# Mutating a minibinder against a peroxiredoxin

The target is a glutathione-dependent peroxiredoxin from unclassified Gammaproteobacteria.

Target sequence: MIQIGEKLPSAQLFKVGEKGIDELDSLEYVSNKKVVLVAVPGAFTPTCSFKQMPGFVDHADEILSKNVDEIICVAVTNPFVMKAWGKSLSVGEKITMLADGNGAFAKACDLELDLSVMGIGKVSSRYAIIIEDGTVTSFLDEGGGGFALSSAENILEKL

Starting binder: MSERVRRRLRAPSAEIVDRYFDFVLRKIRRGRLRTDRDFEVAGRAYLILFGDEEDERFYERALRRLPPRRALIELMERIRREYSQ

Folding the sequences together gives this model.
């Protein structure tokens, strides 16, 4: 469960590394850092790919300039899809694409959505958070709705 | 996002939206969505995948005025128009 003033939930996340798949723990990964994390319902889906994530790409330098060490994008899918999606968005080194391949992070956050009616399965809801040394300091939660709050612009207002 | 960038990105997303429009219509025609709850679940999922805050307000107003089946179709039509612009 995500709560402002509490530590980020601990769960397994993955990414393509230099020699295979890197496994990491969400809480350990964001410790000793200031991080912006964006969770989306799906890699390559229209709103994520054409509205939300292009906004973060466009504003990445400004976000990082506000003492943010890392911008992370998370979706429930495999790490190869996240790498390919990051390439398609031209994220470069500015946004780290992490895979919640087993859905463990979405479940630990209590932010799962069931999109099975659309052939997508159980995934994450849409939200953005600011994390300081593992502690959640801002939470822009869509509440299972459309894209309204979890934008790069709104994150910048909180930094 | 500039108008030029939005136009270059629109064609692939418009095709995806058109395919999902047809996909949901086929579910309705085949009786895979039957109850008001089924249509509301589908409408919420469609909104999550494709919609923004204004689409959500539109959908909420439609649900007050129309049966959920018709509200779903109106949401889908609205979103298809947006992605083809």
């Amino acid at each position: 469960m995500i709560q402002i003033g509490e530590k980020l939930p601990s769960a397994q996340l993955f990414k393509v590394g230099e020699k295979g798949i890197d496994e990491l723990d969400s809480l350990e990964y964001v410790s000793n850092k200031k991080v912006v994390l964006v969770a989306v319902p799906g890699a390559f889906t229209p709103t994520c790919s054409f509205k939300q994530m292009p906004g973060f790409v466009d504003h990445a330098d400004e976000i990082l300039s506000k003492n943010v060490d890392e911008i992370i994008c998370v979706a429930v899918t495999n790490p190869f899809v996240m790498k390919a999606w990051g390439k398609s968005l031209s994220v470069g080194e500015k946004i780290t694409m992490l895979a919640d391949g087993n859905g463990a992070f979405a479940k630990a956050c209590d932010l799962e959505l069931d999109l099975s009616v659309m052939g997508i399965g159980k995934v994450s809801s849409r939200y953005a958070i600011i994390i300081e040394d593992g502690t959640v300091t801002s939470f822009l939660d869509e509440g299972g709705g459309g894209f309204a709050l979890s934008s790069a612009e709104n994150i910048l207002e909180k930094l | 996002m500039s108008e030029r960038v939005r136009r270059r990105l629109r064609a692939p997303s418009a095709e995806i939206v058109d395919r999902y429009f047809d996909f949901v219509l086929r579910k309705i025609r085949r009786g895979r969505l039957r109850t008001d709850r089924d249509f509301e679940v589908a409408g919420r999922a469609y909104l999550i995948l494709f919609g923004d805050e204004e689409d959500e307000r539109f959908y909420e107003r439609a649900l007050r005025r129309l049966p959920p089946r018709r509200a779903l179709i109106e949401l889908m039509e609205r979103i298809r128009r947006e992605y083809s612009q």

All structures and binding effects here are computational predictions, not experimental measurements.

## K to P at position 27

Binder K27, in helix 1, rests against target V117. Replacing it with proline is predicted to diminish binding, so the starting design stays. P27 has no lasting target contact, and proline, lacking a backbone NH, probably also disturbs the helix.

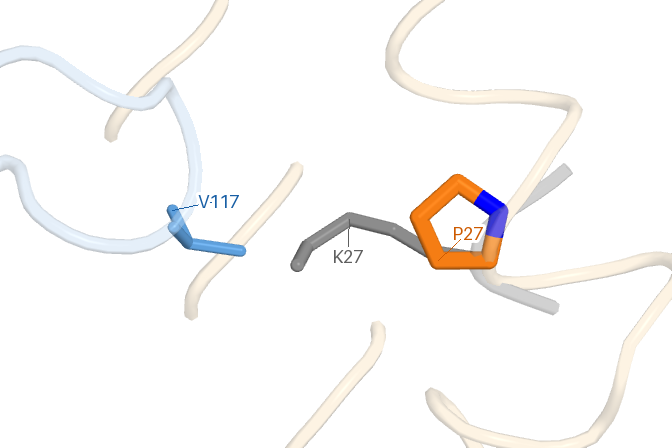
K to P at position 27 beside target V117, with the old side chain gray, the new one orange and target residues blue. The close-ups each come from a single predicted structure, whose polar contacts are dashed; a bond that most other predictions lack is treated as absent in the text.

## L to I at position 9, L to F at position 47

Binder L9 (helix 1) grazes target F50, and binder L47 (helix 2) grazes target G146. Predicted binding is essentially unchanged, and neither mutation is kept. I9 loses its contact, while the larger F47 still only brushes G146, apparently adding little.

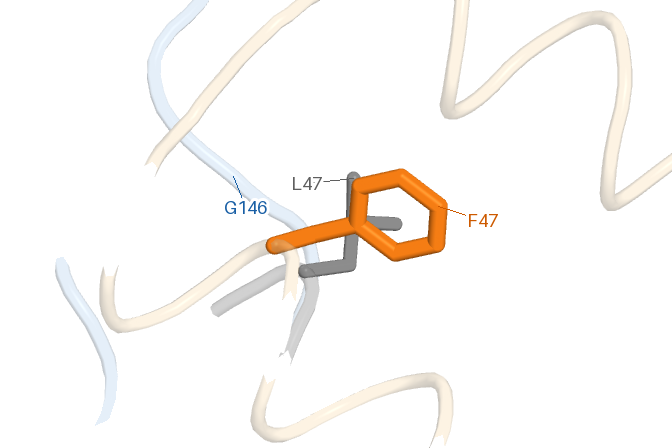
L to F at position 47, near target G146.

## K to F at position 27, E to M at position 53

Binder K27 touches target V117, while E53, in binder helix 3, meets target A148 and forms a backbone hydrogen bond with target F147. The pair is computed to be unfavorable and is dropped. M53 preserves both contacts, but F27 hardly reaches V117. Position 27 is the likelier cause, though this candidate does not isolate it.

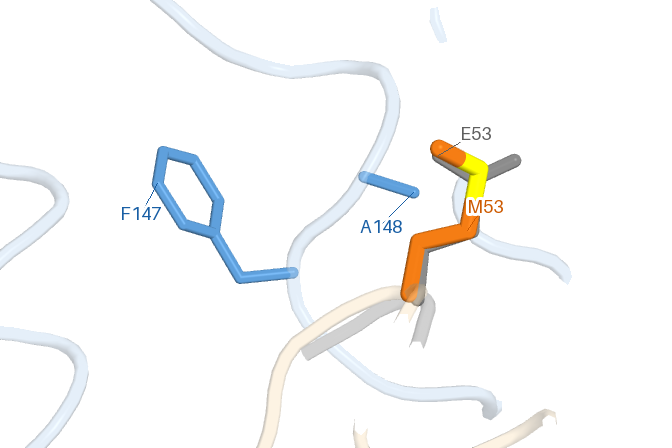
E to M at position 53, with target F147 and A148.

## Y to R at position 46

Y46, in binder helix 2, lies against target M118. Arginine here is predicted to destabilize the complex severely, and tyrosine stays. The candidate cannot be placed reliably on the target. A flexible, charged side chain may be a poor substitute for an aromatic ring beside methionine.

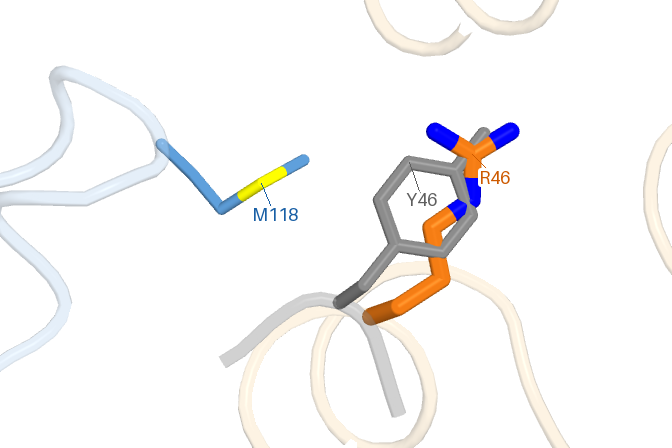
Y to R at position 46, with target M118.

## Y to W at position 83

Y83, in binder helix 4, contacts target P46. Tryptophan is predicted to boost binding, making this the best design so far. W83 covers both P46 and F50 of the target, suggesting that the larger ring buries more nonpolar surface. Elsewhere, binder M1 gains contacts with target V57, D58 and L89.

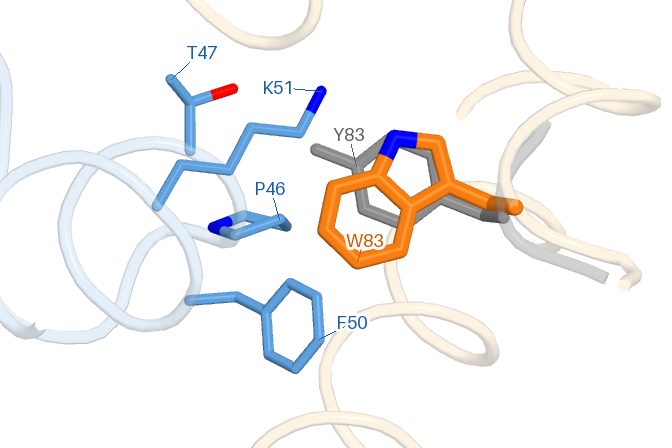
Y to W at position 83, among target P46, T47, F50 and K51.

## F to E at position 21, F to N at position 50

Binder F21 (helix 1) has no persistent target contact, and binder F50 (helix 2) leans on target P46. Together the mutations are computed to be favorable, and both carry forward. E21 stays off the target. N50 still touches P46, and its backbone and that of binder L49 hydrogen-bond to target T47. The smaller residue may help the helix end settle, while glutamate may suit a solvent-facing site, but their effects cannot be separated.

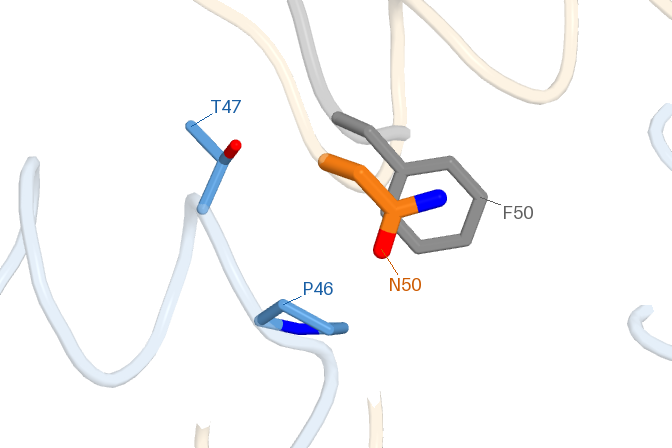
F to N at position 50, beside target P46 and T47.

## S to Y at position 13, A to M at position 42, E to Y at position 53

Binder S13 (helix 1) touches target F50, binder A42 (helix 2) skims target V117 and M118, and binder E53 meets target F147 and A148. The combination is predicted to stabilize the complex and becomes the best design so far. Y13 spreads over target F44, T45, P46 and S49, hydrogen-bonding to S49. M42 sits against V117 and M118, while Y53 repeats the glutamate's contacts. Better filling of space at 13 and 42 plausibly explains the gain, though neither is tested alone.

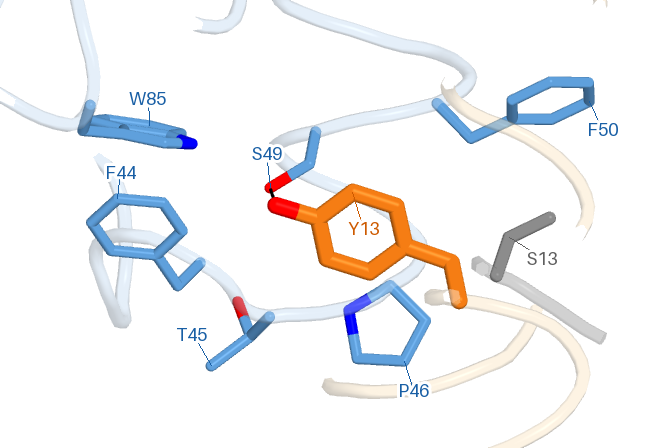
S to Y at position 13, with target F44, T45, P46, S49, F50 and W85.

## V to R at position 41, Y to Q at position 53

Binder V41 (helix 2) contacts target V117, and binder Y53 contacts target F147 and A148. This candidate is computed to be roughly neutral and is not adopted. R41 only grazes V117, while Q53 retains both partners. The hydrogen bond at 53 uses the backbone, which probably explains why it survives each substitution.

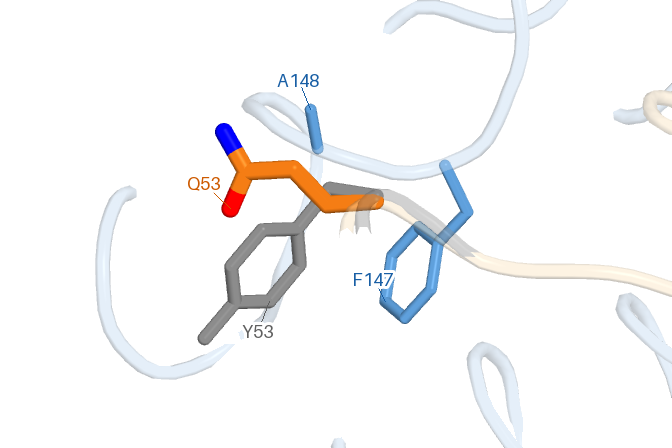
Y to Q at position 53, beside target F147 and A148.

## L to W at position 9, N to L at position 50

Binder L9 now nestles against target F50 and L89, while binder N50 lightly touches target P46, T47 and M118. The mutations are predicted to diminish binding sharply and are discarded. W9 contacts target S88 instead. L50 presses on target P46, but binder I16 and V17 lose that proline. Tryptophan's bulk may displace helix 1, although the leucine could also contribute.

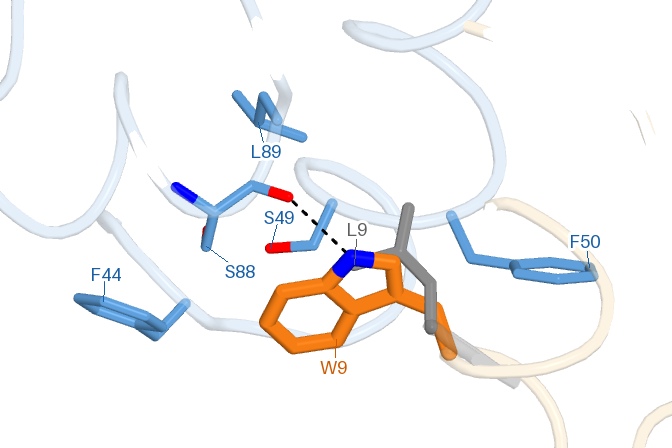
L to W at position 9, with target F44, S49, F50, S88 and L89.

## Y to S at position 13, Y to Q at position 20, W to Y at position 83

Binder Y13 covers target F44 through P46 and S49. Binder Y20 (helix 1) touches target M118 and hydrogen-bonds to its backbone, and binder W83 spans target P46 and F50. The computed effect is strongly unfavorable, so nothing is kept. S13 reaches only target F50, Q20 meets target P46 and M118 without the hydrogen bond, and Y83 shifts to target F50 and K51. Shrinking these aromatic residues together probably sacrifices too much packing.

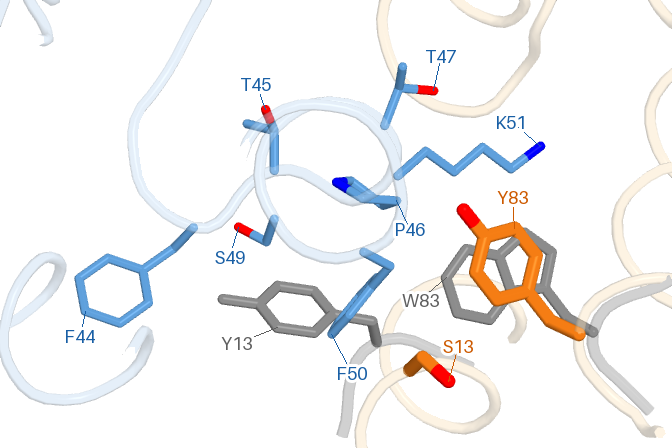
Y to S at position 13 and W to Y at position 83, around target F44, P46, S49, F50 and K51.

## M to L at position 1, M to Q at position 42, Y to Q at position 46

The binder's terminal M1 contacts target P54, V57, D58 and L89. Binder M42 rests on target V117 and M118, and binder Y46 now just brushes M118. A large destabilization of the complex is predicted, and the candidate is set aside. No dependable binding arrangement emerges, so contacts cannot explain the result. Both candidates that replace Y46 end this way, hinting that it supports the binder's fold.

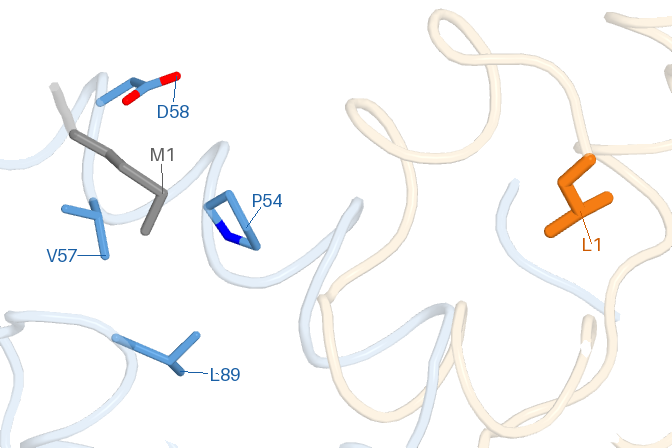
M to L at position 1, overlaid on the earlier design's pose, with target P54, V57, D58 and L89.

## V to A at position 41, A to E at position 45, I to L at position 48

Along binder helix 2, V41 touches target V117, A45 touches target M118, and I48 lies among target P41, L113, L115 and G145. These mutations are predicted to diminish binding greatly, and none carries forward. A41 scarcely reaches V117, and L48 loses target P41. E45 hydrogen-bonds to the backbone of V117 and M118, while binder Y20 loses its own bond there. Placing a charge against this nonpolar patch may cost more than the new bonds return.

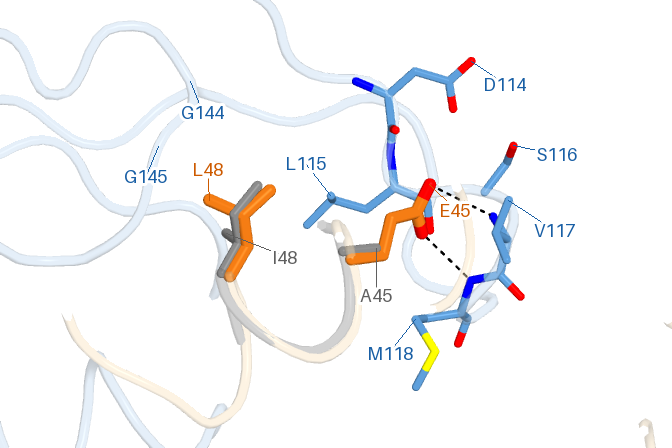
I to L at position 48 and A to E at position 45, near target L115, V117, M118 and G145.

## N to E at position 50, D to E at position 52, W to N at position 83

Binder N50 skims target P46, T47 and M118, binder loop residue D52 forms a salt bridge with target K51, and binder W83 covers target P46 and F50. The set is computed to be highly unfavorable and is rejected. E50 contacts P46 and T47 and E52 keeps the salt bridge, but N83 leaves the target and the binder shifts. Losing the tryptophan ring is a likely contributor.

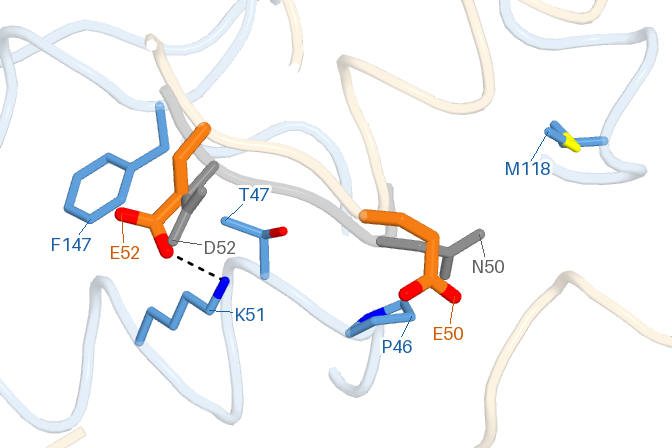
D to E at position 52 and N to E at position 50, with target P46, T47, K51, M118 and F147.

## E to Y at position 21, N to F at position 50, W to Y at position 83

Binder E21 has no regular target partner, binder N50 sits loosely by target P46, T47 and M118, and binder W83 lies on target P46 and F50. This candidate is predicted to destabilize the complex substantially, leaving the best design so far in place. Y21 remains off the target, binder F50 meets P46 and M118, and Y83 touches target P46, F50 and K51. These contacts do not explain the drop, but the mutations largely undo earlier favorable steps.

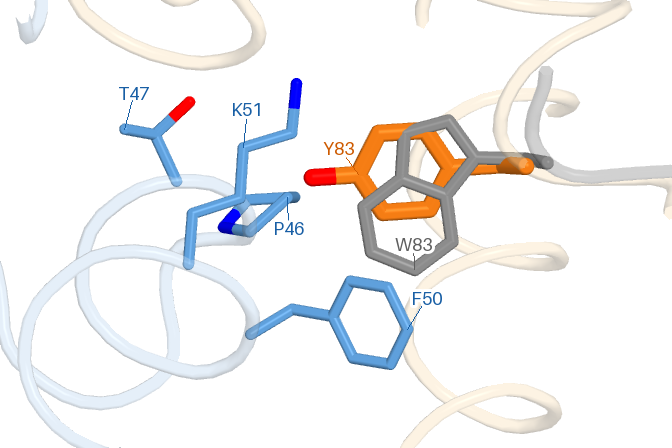
W to Y at position 83, among target P46, T47, F50 and K51.

## Y to A at position 13, M to A at position 42, W to R at position 83

Binder Y13 and W83 both engage the surface around target P46, and binder M42 touches target V117 and M118. Binding is predicted to diminish steeply, so the mutations are dropped. A13 touches only target F50, A42 merely grazes V117, and R83 brings a positive charge close to target K51. Lost packing and charge repulsion probably combine.

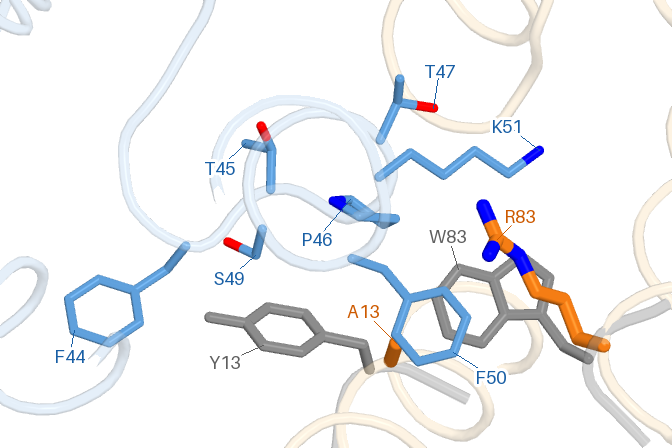
Y to A at position 13 and W to R at position 83, around target F44, P46, S49, F50 and K51.

## The final design and what the target favors

The best design overall: MSERVRRRLRAPYAEIVDRYEDFVLRKIRRGRLRTDRDFEVMGRAYLILNGDYEDERFYERALRRLPPRRALIELMERIRREWSQ

It carries S to Y at position 13, F to E at 21, A to M at 42, F to N at 50, E to Y at 53 and Y to W at 83. Together these are predicted to boost binding greatly over the start, with a confidently modelled interface.

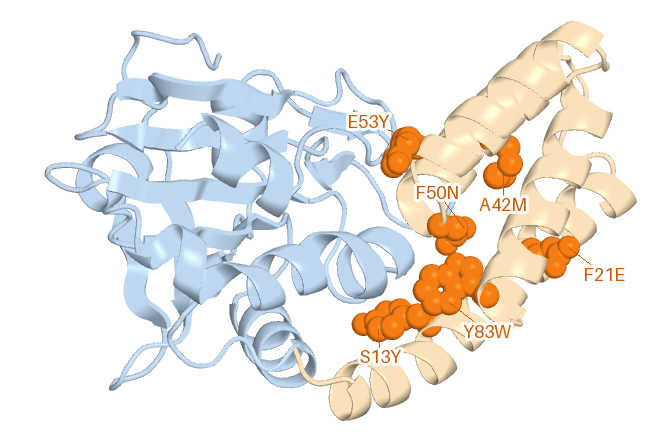
The final complex, with the target pale blue, the binder pale orange and side chains that differ from the start as orange spheres.

The predictions favor large aromatic residues around target P46 and F50: tryptophan at binder position 83, the only gain isolated by a single mutation, and probably tyrosine at 13. Against target L113, L115, V117 and M118, they favor a mostly nonpolar binder face of Y20, V41, M42, A45, I48 and L49. Backbone hydrogen bonds to target T47, R126 and F147 and a salt bridge from binder D52 to target K51 supply polar anchors. Binder E21 and N50 are favored as a pair, while position 53 appears tolerant.

The predictions argue against proline at binder position 27 and against replacing binder Y46. Less certainly, since the evidence comes from combined mutations, they also disfavor extra bulk at binder position 9, a negative charge at 45 and a positive charge at 83 beside target K51.